Q: The starting design is a 79-residue minibinder against an N-acetyltransferase from Enterobacterales.

Target sequence: MDIVNTSLQHLLVQLQKQMDDENRSNSPEGIGIMDLGSNVDCWHCVALEDGVPLGAATVQLGNELYKLYVAPQHRGRHVAEKLVSHVMDFLKEEGETEISIEMTKNSLPFWGRVVEKHSLEYEPIYGQLKMLIKLK

Starting binder: SKFFKIAGRLIPQVIRYSIKHGSIKALEELPEVLPILKEAIEVMKQGDSPENQKKTEELQVIILRRLRAILRPFVDRDN

The predicted pose of the binder on its target:
Amino acid sequence: MDIVNTSLQHLLVQLQKQMDDENRSNSPEGIGIMDLGSNVDCWHCVALEDGVPLGAATVQLGNELYKLYVAPQHRGRHVAEKLVSHVMDFLKEEGETEISIEMTKNSLPFWGRVVEKHSLEYEPIYGQLKMLIKLK
Amino acid sequence: SKFFKIAGRLIPQVIRYSIKHGSIKALEELPEVLPILKEAIEVMKQGDSPENQKKTEELQVIILRRLRAILRPFVDRDN
């Protein structure tokens, strides 16, 4: 499994099809996100295996992990955790001292496990599904 | 300095998105970082003590958080 920063649209299109199917299957609530896009400058990292995109993260504003998705058939393989670790390492190398996490109700258990497993220092943002994680 | 690299990426976005959406509010808020930057400069003038280095880093984090807060409304806009 390789994780790459990319602007390659064809990898994102494959994941988008999976997201569309999953949101449809979970109507009307959906899965909490409809796409991997942003209204502002962003970049993606994609987890790849044999040319197949397993999942992706969207980073915006330089240090905000805005969206995180793993295709259903690739869950339970630590793909999301590896994507998060990659983003944190990259941001640390870029000089960021914190990462902002946009969460959903569906992703709260995942983030709880990540924070606990890695003993991350975090600051919740009151009244919002957001937190700041220290990268130092 | 990594701070200037990061700020150098954010400040042009404030300008670009303000022009794109015809918004003056973000441009009016951008100067709010200047007093904080001035404080960081004054701390640096007092010497390179570990205390002063820590204070400068804290002020830089505040500046970056303010720049990102100024950009937040553009995240939520329909394009």
């Amino acid at each position: 499994m390789d994780i790459v920063n990319t602007s390659l649209q064809h990898l994102l299109v494959q994941l988008q099809k999976q997201m569309d199917d999953e949101n449809r299957s979970n109507s009307p609530e959906g899965i909490g996100i409809m796409d991997l896009g942003s209204n502002v400058d962003c970049w993606h990292c994609v987890a790849l295996e044999d040319g197949v995109p397993l999942g992706a993260a969207t980073v915006q504003l330089g240090n905000e992990l805005y969206k995180l998705y793993v295709a259903p058939q690739h869950r339970g393989r630590h793909v999301a955790e590896k994507l998060v670790s990659h983003v944190m390492d990259f941001l640390k190398e870029e000089g960021e001292t914190e990462i902002s996490i946009e969460m959903t109700k569906n992703s709260l258990p995942f983030w709880g496990r990540v924070v606990e497993k890695h003993s991350l220092e975090y600051e919740p943002i009151y009244g919002q599904l957001k937190m700041l994680i220290k990268l130092k | 300095s990594k701070f200037f690299k990061i700020a150098g990426r954010l400040i042009p976005q404030v300008i670009r998105y303000s022009i794109k959406h015809g918004s003056i509010k973000a441009l009016e808020e951008l100067p709010e970082v200047l007093p904080i930057l001035k404080e960081a400069i004054e701390v640096m003038k007092q010497g390179d003590s570990p205390e002063n280095q820590k204070k400068t880093e804290e002020l830089q984090v505040i500046i970056l958080r303010r720049l990102r807060a100024i950009l937040r409304p553009f995240v939520d806009r329909d394009n």

How does it sit on the target?

A: The structures and binding effects described here are all computed, not measured. Two binder helices make most of the contacts. On helix 1, K2, K5, I6 and R9 meet the target's acidic stretch from E93 to E96, while R16 and Y17 reach target D41. On helix 3, R65, R68 and R72 pair with target glutamates, and L71 and V75 rest against target L61. The binder's tail lies beside target N39.

Q: If K5L were the only difference from the start, would binding remain the same?

A: Yes, it is predicted to stay about the same. Binder K5 forms a salt bridge with target E94, whereas leucine finds no lasting partner, so that bridge seems dispensable. The start remains the running best.

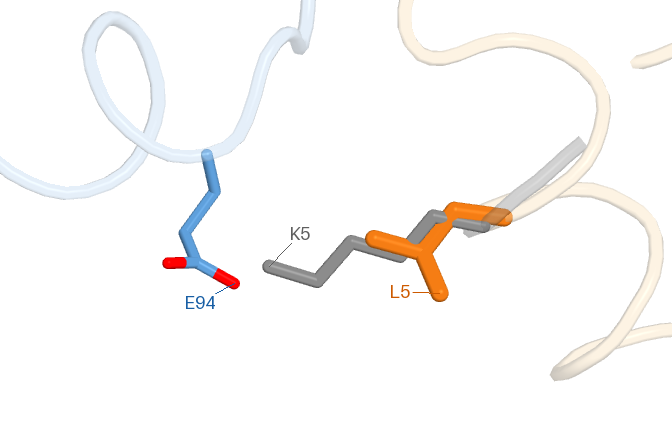
K5L is shown near target E94, with the old side chain gray, the new one orange and target residues blue. Dashes in these pictures mark polar contacts in a single prediction; a bond that most other predictions lack is treated as absent in the text.

Q: Does binding survive Q13K intact?

A: No, it is predicted to weaken, and the swap is dropped. On helix 1, glutamine only grazes target D41, and lysine forms a salt bridge with it. That looks favorable, so the contacts do not explain the loss.

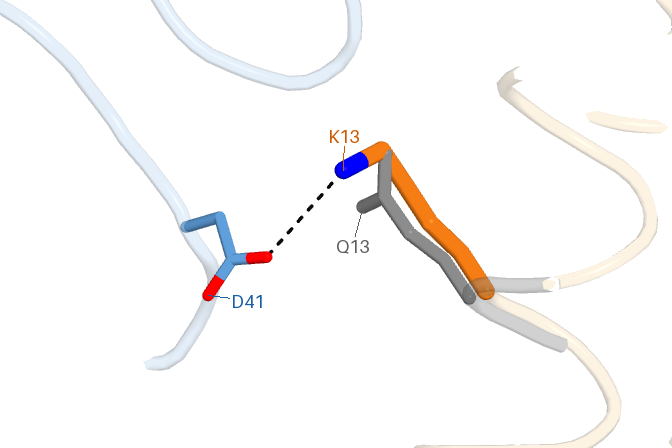
Q13K is shown with target D41.

Q: After L10Y, does the binder hold the target more or less avidly?

A: Less avidly, by prediction, so leucine stays. On helix 1, it just brushes target L61. Tyrosine presses against target L61, G62 and E96 and adds hydrogen bonds, but binder R68 and V75 lose theirs to target L61 and N39, respectively. The larger ring may unsettle helix 3.

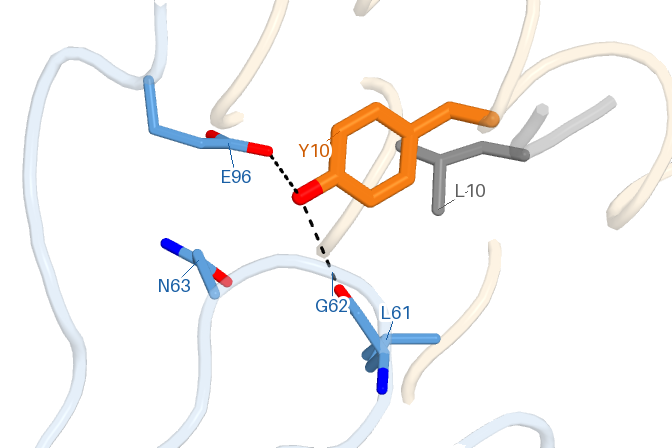
L10Y is shown with target L61, G62, N63 and E96.

Q: If L10I/R72P were the only difference from the running best, would binding remain the same?

A: No, predicted binding falls sharply, and neither swap is kept. Binder L10 had brushed target L61, and binder R72 had paired with target E64, but the variant cannot be placed reliably. Proline lacks the backbone hydrogen a helix needs and may distort helix 3, though this step cannot separate the swaps.

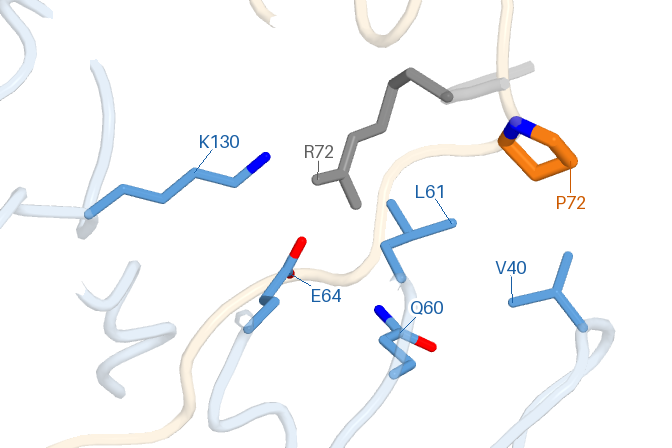
R72P is laid onto the earlier design's pose, beside target V40, Q60, L61, E64 and K130.

Q: Does binding come through V61L/D78P intact?

A: Yes, and it is predicted to improve, making this the running best. On helix 3, binder V61 hardly reaches target T97 and E98, while the longer leucine settles against E98. In the tail, D78 has no stable contact, and proline lightly touches target N39. Better packing or a stiffer tail could help, but neither is tested alone.

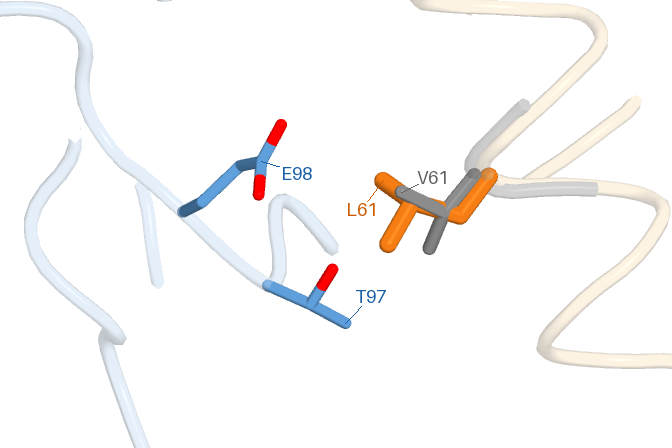
The binder's V61L is shown with target T97 and E98.

Q: With K2M, is binding more or less avid?

A: Less avid in the model, so lysine stays. Near the start of helix 1, it hydrogen-bonds to the backbone of target E93. Methionine lies against target E94 and G95 without that bond, and binder I6 loses touch with G95. A positive, hydrogen-bonding tip probably suits this acidic patch better.

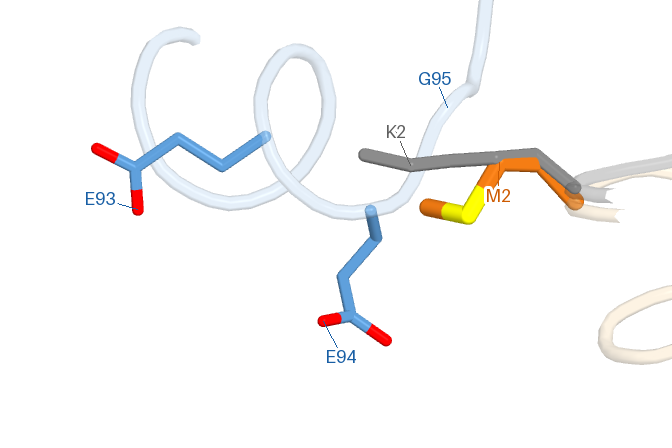
K2M is shown with target E93, E94 and G95.

Q: Would binding stay the same with L10F/V75Y added to the running best?

A: No, a large drop is predicted, and both are discarded. Phenylalanine, like leucine, only skims target L61. At the end of helix 3, tyrosine keeps valine's contacts with target V40 and Q60 but loses L61 and Y66. The backbone hydrogen bonds from binder positions 75 and 77 to target N39 also go. Tyrosine may be too bulky here, though L10F could share the blame.

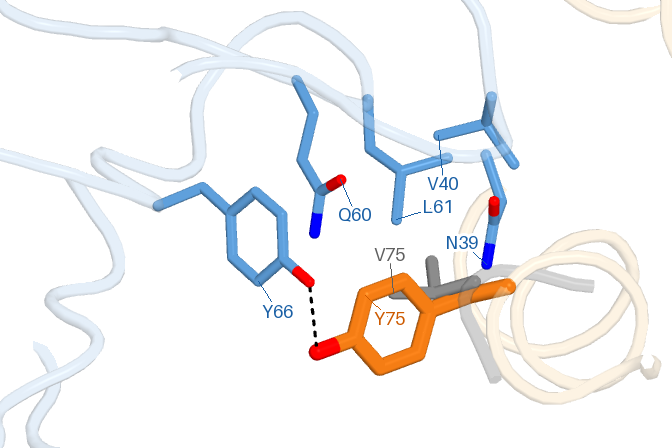
V75Y is shown with target N39, V40, Q60, L61 and Y66.

Q: Does binding survive R16G/R68E intact?

A: No, it is predicted to weaken greatly, with no dependable bound arrangement, so both arginines stay. Binder R16 pairs with target D41, while binder R68 pairs with target E96 and hydrogen-bonds to N63 and the L61 backbone. Glycine removes one side chain and glutamate reverses the other's charge, and either could be costly.

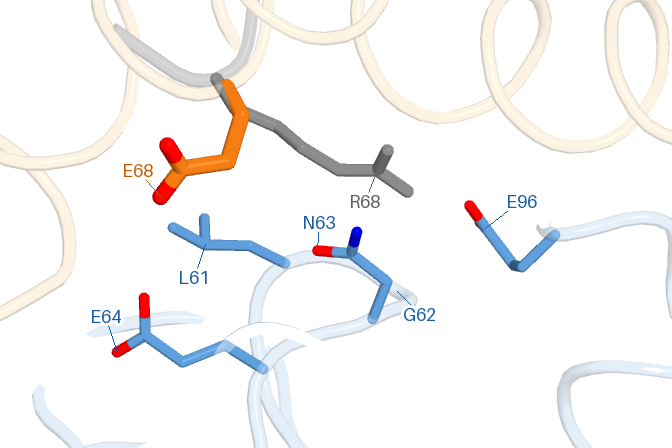
R68E is laid onto the earlier design's pose, beside target L61, G62, N63, E64 and E96.

Q: After G8A, does the binder bind more or less avidly?

A: Apparently neither, as computed binding looks unchanged. Neither residue at this helix 1 position keeps in contact with the target. Alanine generally favors helices, but no benefit shows, and glycine stays.

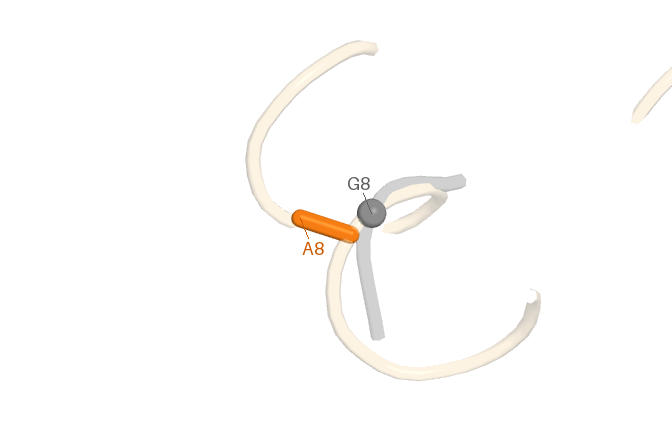
G8A is shown with no target residue close enough to draw.

Q: If R77M were the only change, would binding remain the same?

A: No, it is expected to increase, and the swap joins the running best. In the tail, R77 makes a backbone hydrogen bond to target N39, which methionine only grazes. These contacts do not account for the gain.

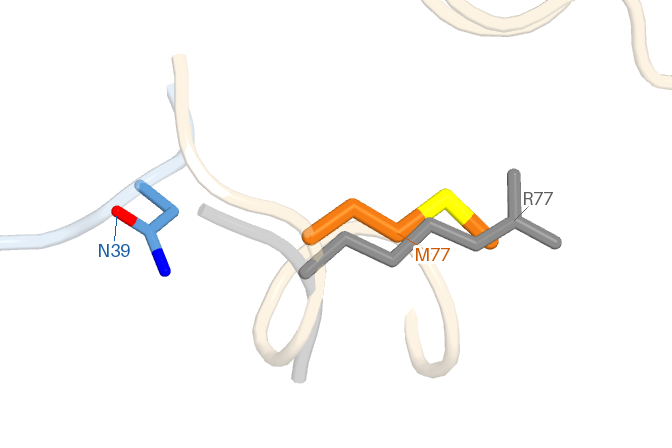
R77M is shown with target N39.

Q: Is binding intact after R68H/N79L?

A: No, the prediction is much weaker, with no trustworthy placement, and the pair is dropped. Binder N79 had rested on target N39, and binder R68 had linked target L61, N63 and E96. Histidine is shorter and mostly uncharged, so it probably cannot do the same, although the tail swap may also matter.

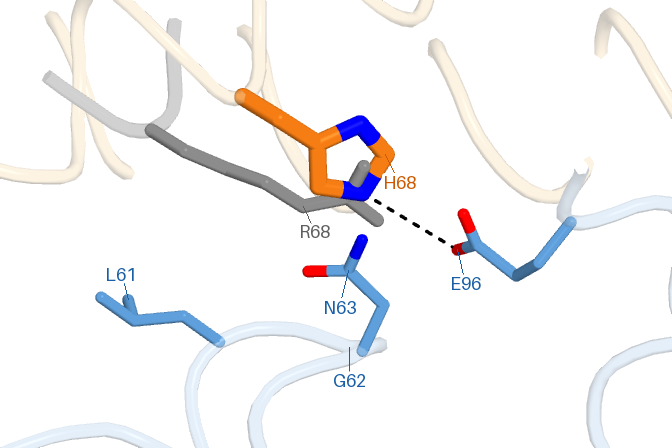
R68H is shown with target L61, G62, N63 and E96.

Q: Does V75A make binding more or less avid?

A: Neither, as modelled, and valine stays. Alanine keeps the backbone hydrogen bond to target N39 and the contact with V40 but gives up Q60 and Y66, while binder M77 gains a backbone bond to N39. The position seems to tolerate a smaller side chain.

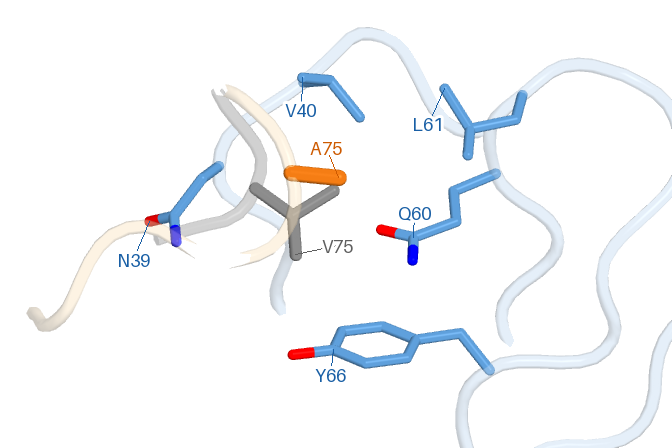
V75A is shown with target N39, V40, Q60, L61 and Y66.

Q: If I63T were the only difference from the running best, would binding remain the same?

A: Yes, about the same by prediction, and it is not carried forward. Neither side chain at this helix 3 position engages the target steadily. Binder K5 loses its bridge to target E94, again at no evident cost.

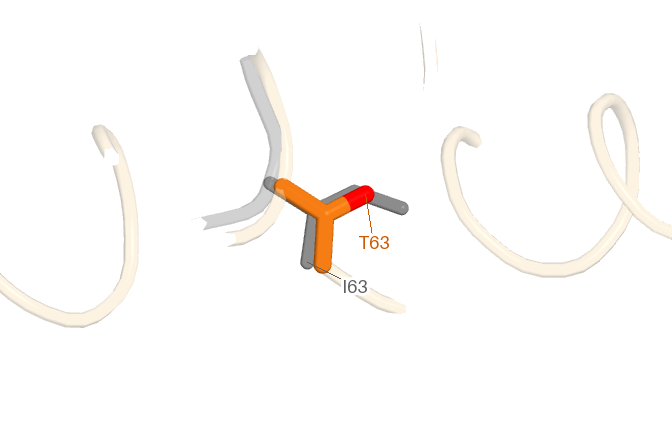
I63T is shown with no target residue near enough to draw.

Q: Does binding survive R72Y intact?

A: Yes, intact in the model, though with no gain, so arginine stays. Tyrosine trades the salt bridge to target E64 for packing against target L61 and removes a positive charge near target K130. Binder M77 also gains a backbone bond to target N39. These effects may cancel, which suggests that losing this bridge does not by itself explain L10I/R72P.

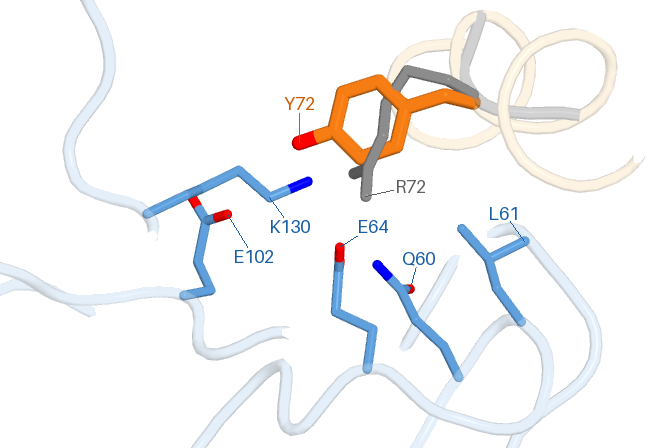
R72Y is shown with target Q60, L61, E64, E102 and K130.

Q: After I6R, does the binder hold on more or less avidly?

A: More avidly, the prediction says, and this becomes the running best. Isoleucine simply lies against target G95 and E96. Arginine keeps that packing, adds a salt bridge to E96 and hydrogen-bonds to the backbone of target E94 and G95, a plausible fit for an acidic patch. Further along helix 1, L10 settles against target L61 and Q13 bonds to the backbone of target D41, while binder K2 and Y17 lose some packing.

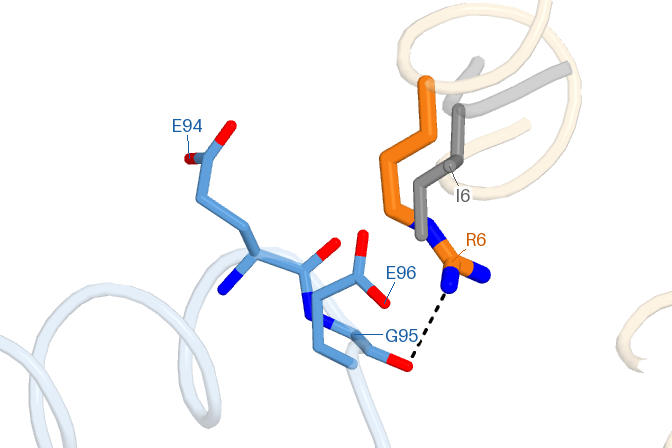
I6R is shown with target E94, G95 and E96.

Q: Would binding remain the same with R16Y/Y17T?

A: No, it is predicted to fall steeply, and neither is kept. Binder position 16 goes from a salt bridge with target D41 to a glancing touch. Position 17 loses its hydrogen bonds to D41 and only skims target N39 and V40. Binder F74 and M77 gain backbone bonds to N39, but the lost grip on D41 probably outweighs them. Each swap's share is unknown.

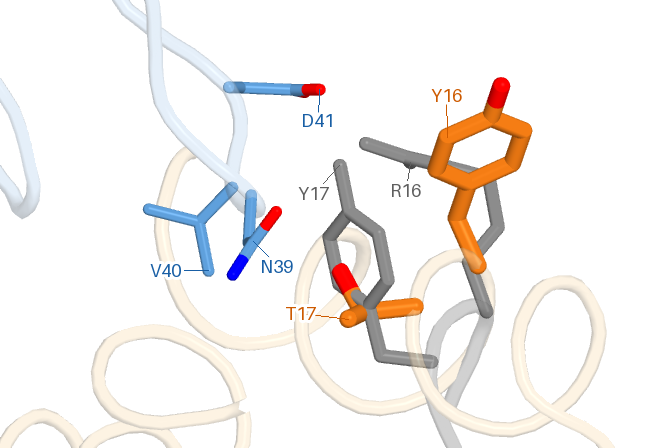
R16Y/Y17T is shown with target N39, V40 and D41.

Q: Does binding come through D76L intact?

A: Yes, computed binding is about level, and aspartate stays. At the end of helix 3, either residue scarcely meets target N39, so its chemistry seems to matter little.

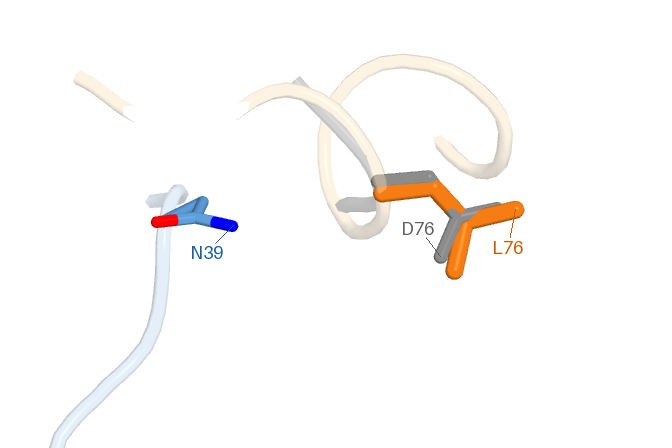
D76L is shown with target N39.

Q: Which design ranks best overall?

A: The one carrying I6R/V61L/R77M/D78P. It is predicted to bind far better than the start, with a confidently modelled interface.

Its sequence: SKFFKRAGRLIPQVIRYSIKHGSIKALEELPEVLPILKEAIEVMKQGDSPENQKKTEELQLIILRRLRAILRPFVDMPN

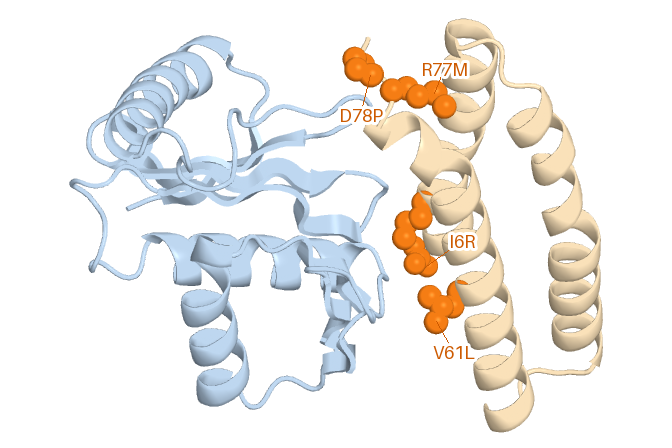
The whole final complex shows the target in pale blue and the binder in pale orange, with side chains that differ from the start as orange spheres.

Q: What does this target want from a binder?

A: The predictions favor positive, hydrogen-bonding side chains at particular acidic sites: binder K2 and R6 along target E93 to E96, and probably binder R68 between target N63 and E96. Binder R16 and Y17 together appear to secure target D41, though they and R68 are only changed in double swaps. Charge is not enough, since lysine at binder position 13 lowers predicted binding, and the bridges from positions 5 and 72 look replaceable.

Near target V40 and L61, the predictions favor modest nonpolar side chains, with leucine at binder position 10 and valine or alanine at 75. They also favor methionine at 77, and leucine at 61 together with proline at 78. They argue against methionine at 2 and tyrosine at 10 and, less certainly, against a large ring at 75, proline within helix 3, or giving up the arginine at 68.